# Minibinder interface with a Chloroflexus Rieske protein

The target was the Rieske (2Fe-2S) protein from an unclassified Chloroflexus.

Target sequence: MRVKIGTSTDFPESTLVSVTGDGINILAVRINGSVYAVHALCPHLNLSLRNGTLEGHVITCPWHGSKFDIRTGKNLDWVQGIGGFKMPGWSRALIALGKEPTPLTTYPVSEENGQVFVELPKRPG

Starting minibinder sequence: QSLREIIKRYIRYVQEGRSEEEVLKVLDDLIRLLREDGVEISERRKRLARNEMIKLYEKAMKEGEKSEEYLILSSDAVKTILAQ

Predicted complex (target, then binder):
């Protein structure tokens, strides 16, 4: 299902933008001219990535510090701490709560005639 | 206010020996942060999180468990009760 999430000017370079499409929370960002879109919830405990930090193409979850390549969803680091505090390795298993490293869901993006669209899964009727 | 700032206040309040009531105000800030993030928090989860924070506070005061690492980890346990 193709959903418009905004216009080209709504997505400035290197800036995380929160939008909703068909009830799905989406984070979008322009990186080197191309717009990428991901599910806005961290796969660890389904807490929002909207207040995460972006360095290049790497988004860091503000809750437990997991890192993802926002272009591909690839998990780069898993559960590093709490609220920006790095935690020792022995405690990370406790913080992980049995959740294994999991990639971030991505959505295909198209940008045409100054408009930005994402391809979202269809809901069962 | 950020989760980091809330955790820093929690650590400071516990280490300074502030009252249980003052420390429980940190729980209110955490609930507000989660709600701003779109998390729905039931009354049951609020009660469970409050009870856990009181237990952790009593342990800190009676047994001296006030290290930064312990307090960071215990604050996350409270957050998990609220959010999960």
């Amino acid at each position: 299902m193709r959903v418009k999430i905004g216009t080209s000017t709504d997505f400035p370079e290197s800036t995380l933008v929160s939008v909703t499409g068909d009830g799905i929370n989406i984070l979008a960002v322009r990186i080197n001219g191309s717009v990428y879109a991901v599910h806005a919830l961290c796969p660890h405990l389904n807490l929002s990535l909207r207040n995460g930090t972006l360095e290049g193409h790497v988004i860091t979850c503000p809750w437990h510090g997991s890192k993802f390549d926002i272009r591909t969803g690839k998990n780069l680091d898993w559960v590093q701490g709490i609220g920006g505090f790095k935690m020792p390795g022995w405690s990370r298993a406790l913080i992980a709560l049995g959740k294994e490293p999991t990639p971030l869901t991505t959505y295909p993006v198209s940008e045409e005639n100054g408009q930005v669209f994402v391809e979202l899964p269809k809901r069962p009727g | 206010q950020s989760l980091r700032e809330i955790i820093k206040r929690y650590i400071r309040y516990v280490q300074e020996g502030r009252s249980e009531e003052e420390v429980l105000k940190v729980l209110d800030d955490l609930i507000r942060l989660l709600r701003e993030d779109g998390v729905e928090i039931s009354e049951r989860r609020k009660r469970l999180a409050r009870n856990e924070m009181i237990k952790l506070y009593e342990k800190a005061m009676k047994e001296g468990e006030k290290s930064e690492e312990y307090l960071i980890l215990s604050s996350d346990a409270v957050k998990t009760i609220l959010a999960q």

All structures, and every verdict on whether a change helped binding, were computed rather than measured.

## Helix 4 near the target's P88 and W90

In round 1, with E69L in helix 4, the binder was expected to bind far less tightly than the starting design, which remained the current lead. The binder's E69 had rested against the target's P88, whereas the leucine variant could not be placed reliably on the target. Leucine might seem a natural partner for a proline ring, but this site may prefer a side chain with a polar tip.

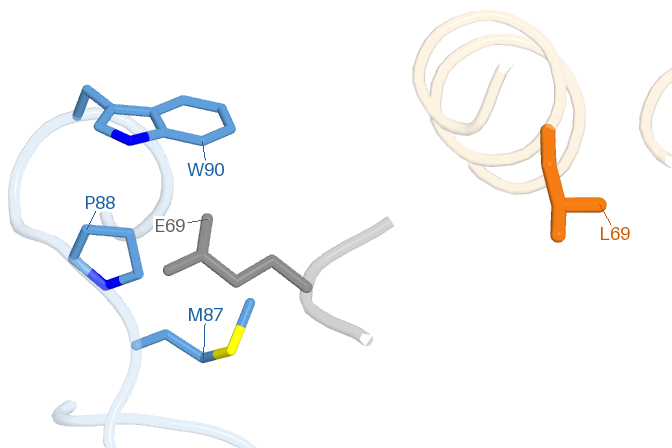
E69L overlaid on the earlier design's pose near the target's M87, P88 and W90, with the old side chain gray, the new one orange and target residues blue. The close-ups each come from a single predicted structure, whose polar contacts are dashed; some don't hold up in repeat predictions, and the text doesn't count them.

Round 2 tried L73I, which in silico lowered affinity sharply and was dropped. The binder's L73 had reached from helix 4 to the target's W90, S91 and I95. Isoleucine kept W90 and met M87 but lost S91 and I95, while the binder's E69 also picked up M87. Both side chains are equally large and hydrophobic, so the cost probably came from shape, since isoleucine branches closer to the backbone.

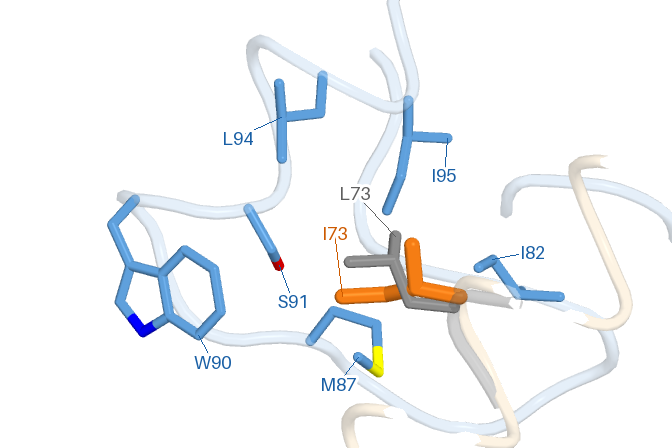
L73I among the target's I82, M87, W90, S91, L94 and I95.

## Helix 2 and positions outside the interface

When E36K in helix 2 was modeled in round 3, the complex was strongly destabilized, and E36 stayed. Both residues made a hydrogen bond to the target's R50 through the binder's backbone, so no lost contact explained the result. A plausible cause was the charge reversal, which put a positive side chain near that arginine.

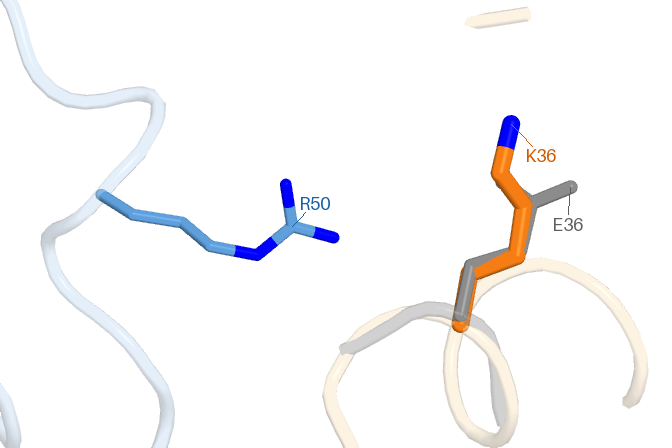
E36K beside the target's R50.

In round 4, the Y70F variant was set against the current lead, and its predicted binding was about the same. Neither ring at this helix 4 position made lasting contact with the target, which fits the hydroxyl group mattering little. The replacement was not adopted.

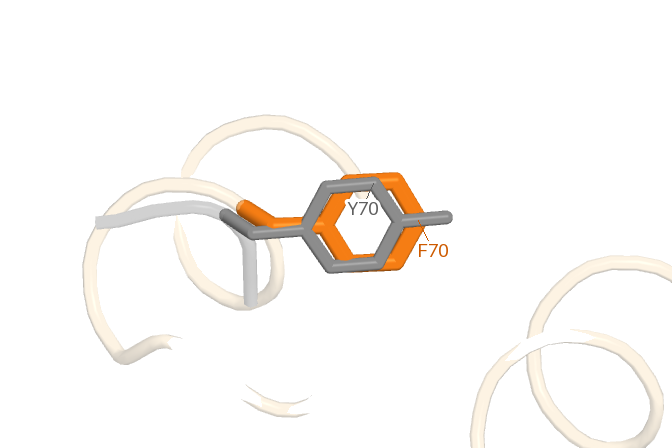
Y70F, with no target residue near enough to draw.

The binder with K66L, in round 5, was predicted to bind less avidly than the current lead and was set aside. This loop position had no stable contact with the target as either lysine or leucine, so the contacts left the decline unexplained.

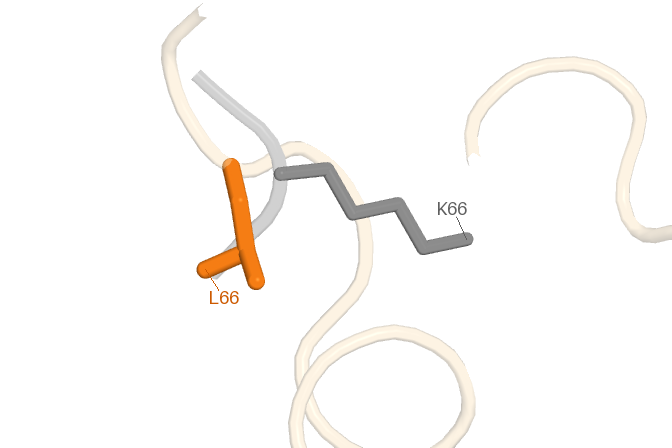
K66L, with no target residue in drawing range.

With L34I in round 6, the binder was expected to bind much less tightly, and L34 was retained. That helix 2 leucine had lain against the target's W63, and the isoleucine variant gave no trustworthy model of the complex. Branching next to the backbone may have spoiled the fit to the indole ring or disturbed the binder's own helix packing.

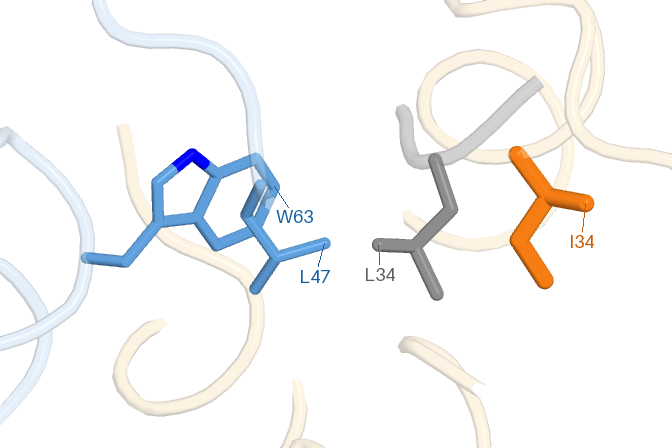
L34I superposed on the earlier design's pose, with the target's L47 and W63.

Round 7 introduced D37V, which in silico greatly reduced affinity and was discarded. In helix 2, D37 had formed a salt bridge with the target's R50, hydrogen-bonded to the backbone of S48, and touched both S48 and W63. No dependable binding arrangement emerged with valine. Its side chain can make neither polar interaction, suggesting that this position needed a group able to form hydrogen bonds.

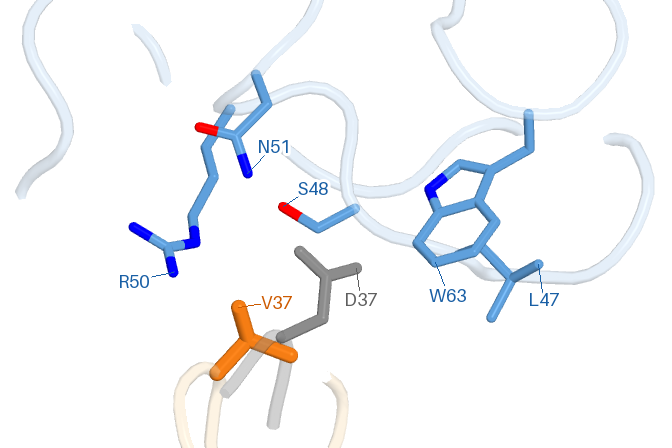
D37V laid onto the earlier design's pose, near the target's S48, R50, N51 and W63.

## Helices 1 and 4 along the target's G84 to I95 stretch

When K8F in helix 1 was modeled in round 8, the complex was severely destabilized, so the lead was unchanged. The binder's K8 had leaned on the target's F85, but the variant's position on the target was uncertain. Although two phenyl rings can pack well together, nothing here supported such a pairing. Lysine may have suited the site by offering a flexible hydrocarbon stem while keeping its charge in water.

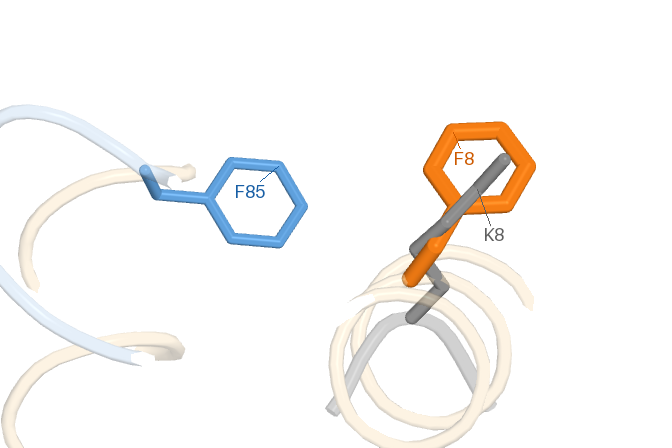
K8F next to the target's F85.

Round 9 compared the E69K variant with the current lead; its computed binding was inferior, and it was not kept. The lysine in helix 4 preserved the contact with the target's P88, added one with M87 and hydrogen-bonded to the backbone of K86. These extra contacts did not account for the decline. The penalty was smaller than with leucine, so a charged side chain, preferably a negative one, seemed to suit position 69.

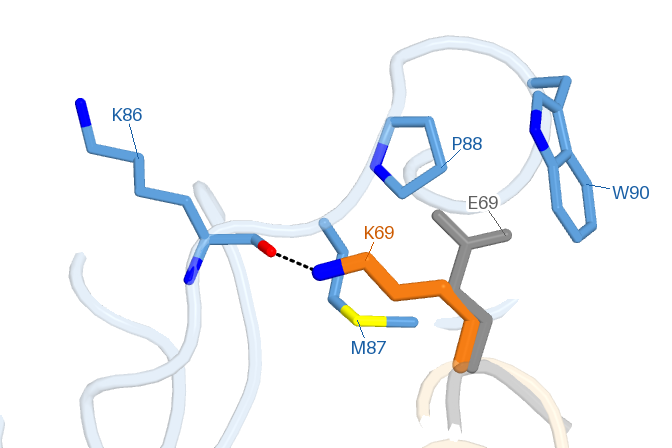
E69K with the target's K86, M87, P88 and W90.

The binder with K8P, in round 10, was predicted to bind far less avidly than the current lead and was rejected. Where lysine had touched the target's F85, proline left no reliable complex to inspect. Proline lacks the backbone NH used in helical hydrogen bonding, so it probably distorted helix 1.

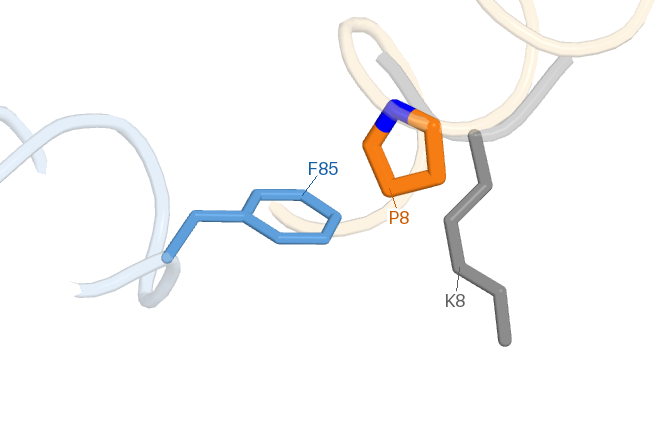
K8P overlaid on the earlier design's pose beside the target's F85.

With R4M in round 11, the binder was expected to bind far less tightly, and R4 stayed. This helix 1 arginine had hydrogen-bonded to the backbone of the target's G84 and lain against F85. Methionine touched both residues but made no hydrogen bond. Contacts also disappeared between the binder's I7 and the target's I82, and between the binder's Q84 and the target's L45. The arginine may therefore have helped to seat the whole binder.

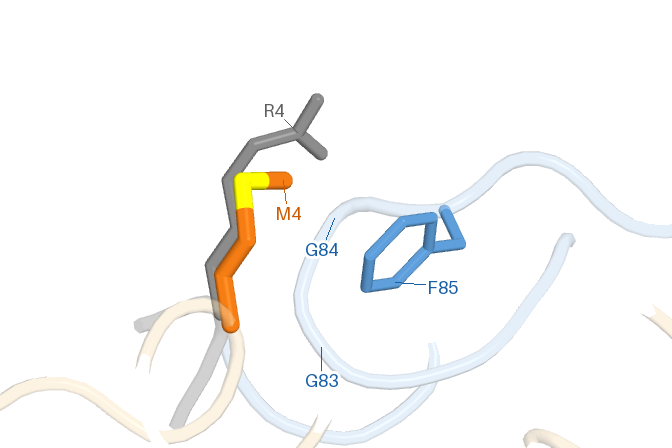
R4M alongside the target's G83, G84 and F85.

Round 12 tested L73G in helix 4, which in silico cut affinity steeply and was not carried forward. Glycine has no side chain to cover the target's W90, S91 and I95 as leucine had, and the variant found no convincing placement. It also tends to weaken helices. Together with L73I, this suggested that both the bulk and the shape of leucine mattered.

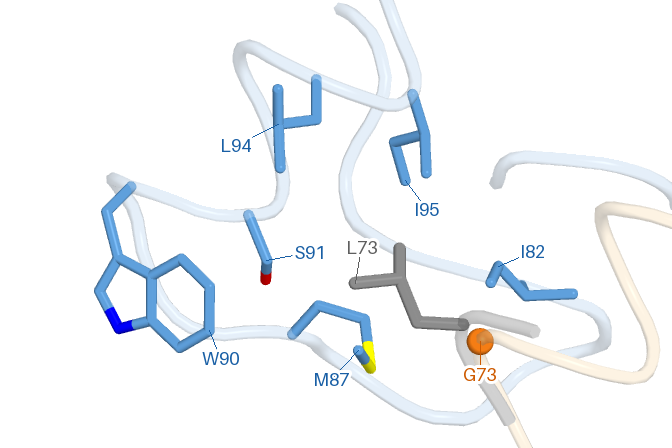
L73G with nearby target residues, including M87, W90, S91 and I95.

When K8E was modeled in round 13, the complex was markedly destabilized, and the starting design was still the current lead. Glutamate met the target's F85 as lysine had, so the contacts offered no explanation. All three replacements at this helix 1 position removed a positive charge, which may have mattered to the target or within the binder itself.

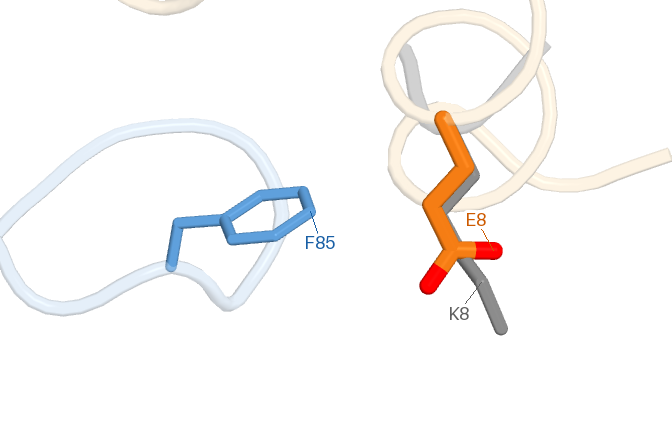
K8E beside the target's F85.

## Helices 4 and 2 and the target's W63 region

In round 14, the S75L variant was set against the current lead, and its predicted binding was superior, making it the new lead. Neither serine nor leucine at this helix 4 position held a steady contact with the target, so direct contacts did not explain the gain. Leucine favors helices more than serine does and may have steadied the helix bearing the binder's I72, L73 and D76.

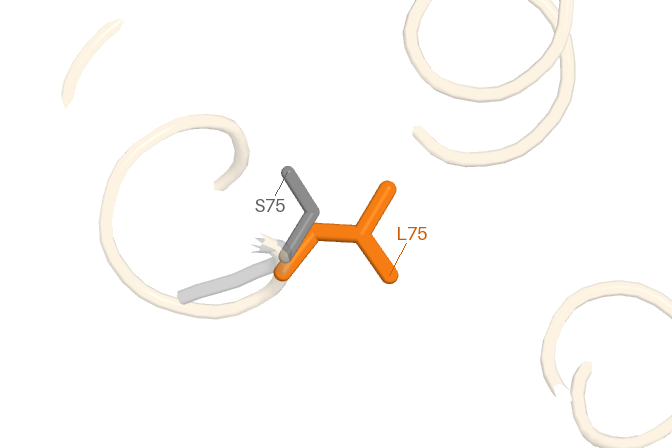
S75L, with no target residue close enough to be shown.

Round 15 added D37N to the S75L design, and this binder was predicted to bind more avidly than the current lead, which it replaced. In helix 2, asparagine gave up aspartate's salt bridge to the target's R50 and its contacts with S48. It stayed against the target's W63 and formed a new hydrogen bond to N51. Read alongside D37V, this implied that the negative charge was dispensable as long as the side chain could still make a hydrogen bond.

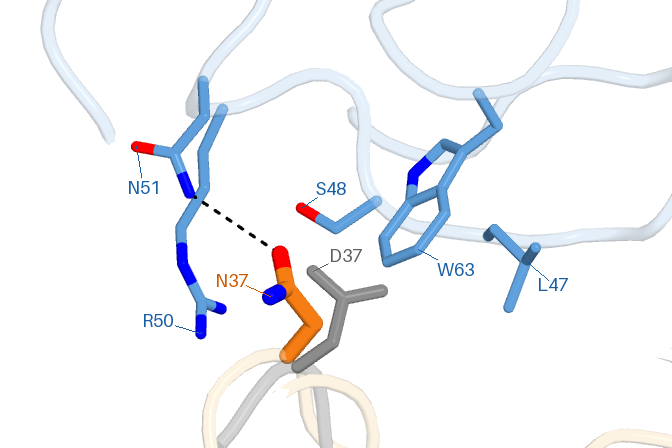
D37N among the target's L47, S48, R50, N51 and W63.

With K79L added to S75L and D37N in round 16, the binder was expected to bind more tightly, and the replacement was kept. Both lysine and leucine reached from helix 4 to the target's W63. The binder's T80 also regained a contact with the target's L97 that the starting design had shown. Leucine probably gave the indole ring a better nonpolar partner, without bringing a charge into that part of the interface.

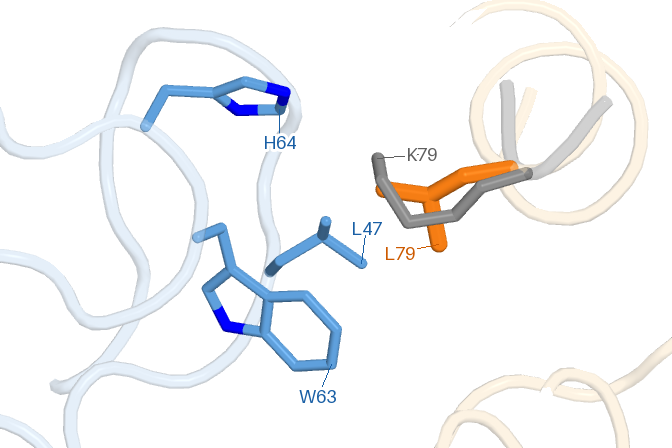
K79L near the target's L47, W63 and H64.

## The whole interface

The best design overall carried S75L, D37N and K79L. Its predicted binding was far better than that of the starting design, and its interface was modeled with confidence.

Final sequence: QSLREIIKRYIRYVQEGRSEEEVLKVLDDLIRLLRENGVEISERRKRLARNEMIKLYEKAMKEGEKSEEYLILSLDAVLTILAQ

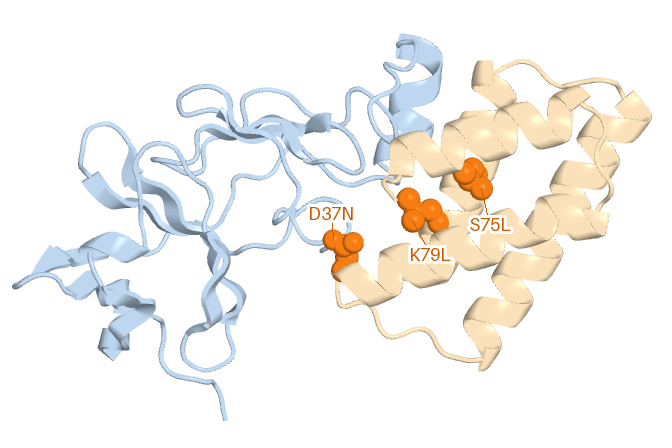
The whole final complex, with the target pale blue, the binder pale orange and the side chains changed by D37N, S75L and K79L as orange spheres.

The predictions favored hydrophobic cover for two parts of the target. Its W63 was surrounded by the binder's L3, L33, L34 and L79, together with N37. Its stretch from I82 to I95 was met by the binder's I7, I72 and L73. Hydrogen bonds accompanied this packing, running from the binder's R4, N37, D76 and Q84 to the target's G84 backbone, N51, H64 and L45 backbone, respectively. Of these binder positions, 3, 7, 33, 72, 76 and 84 were never varied, so their preferences remained untested.

Among the residues tried, the models preferred leucine at binder positions 34, 73 and 79, and also at 75, which had no steady target contact. They favored a neutral amide at 37, arginine at 4, lysine at 8 and 66, and glutamate at 36 and 69. They argued against the beta-branched residues tried at 34, 37 and 73, proline or glycine in the contacting helices, and charge reversals at 8, 36 and 69. Trading a charged residue for a hydrophobic one improved predicted binding only at 79, beside the target's W63, and weakened it at 4, 8, 37, 66 and 69.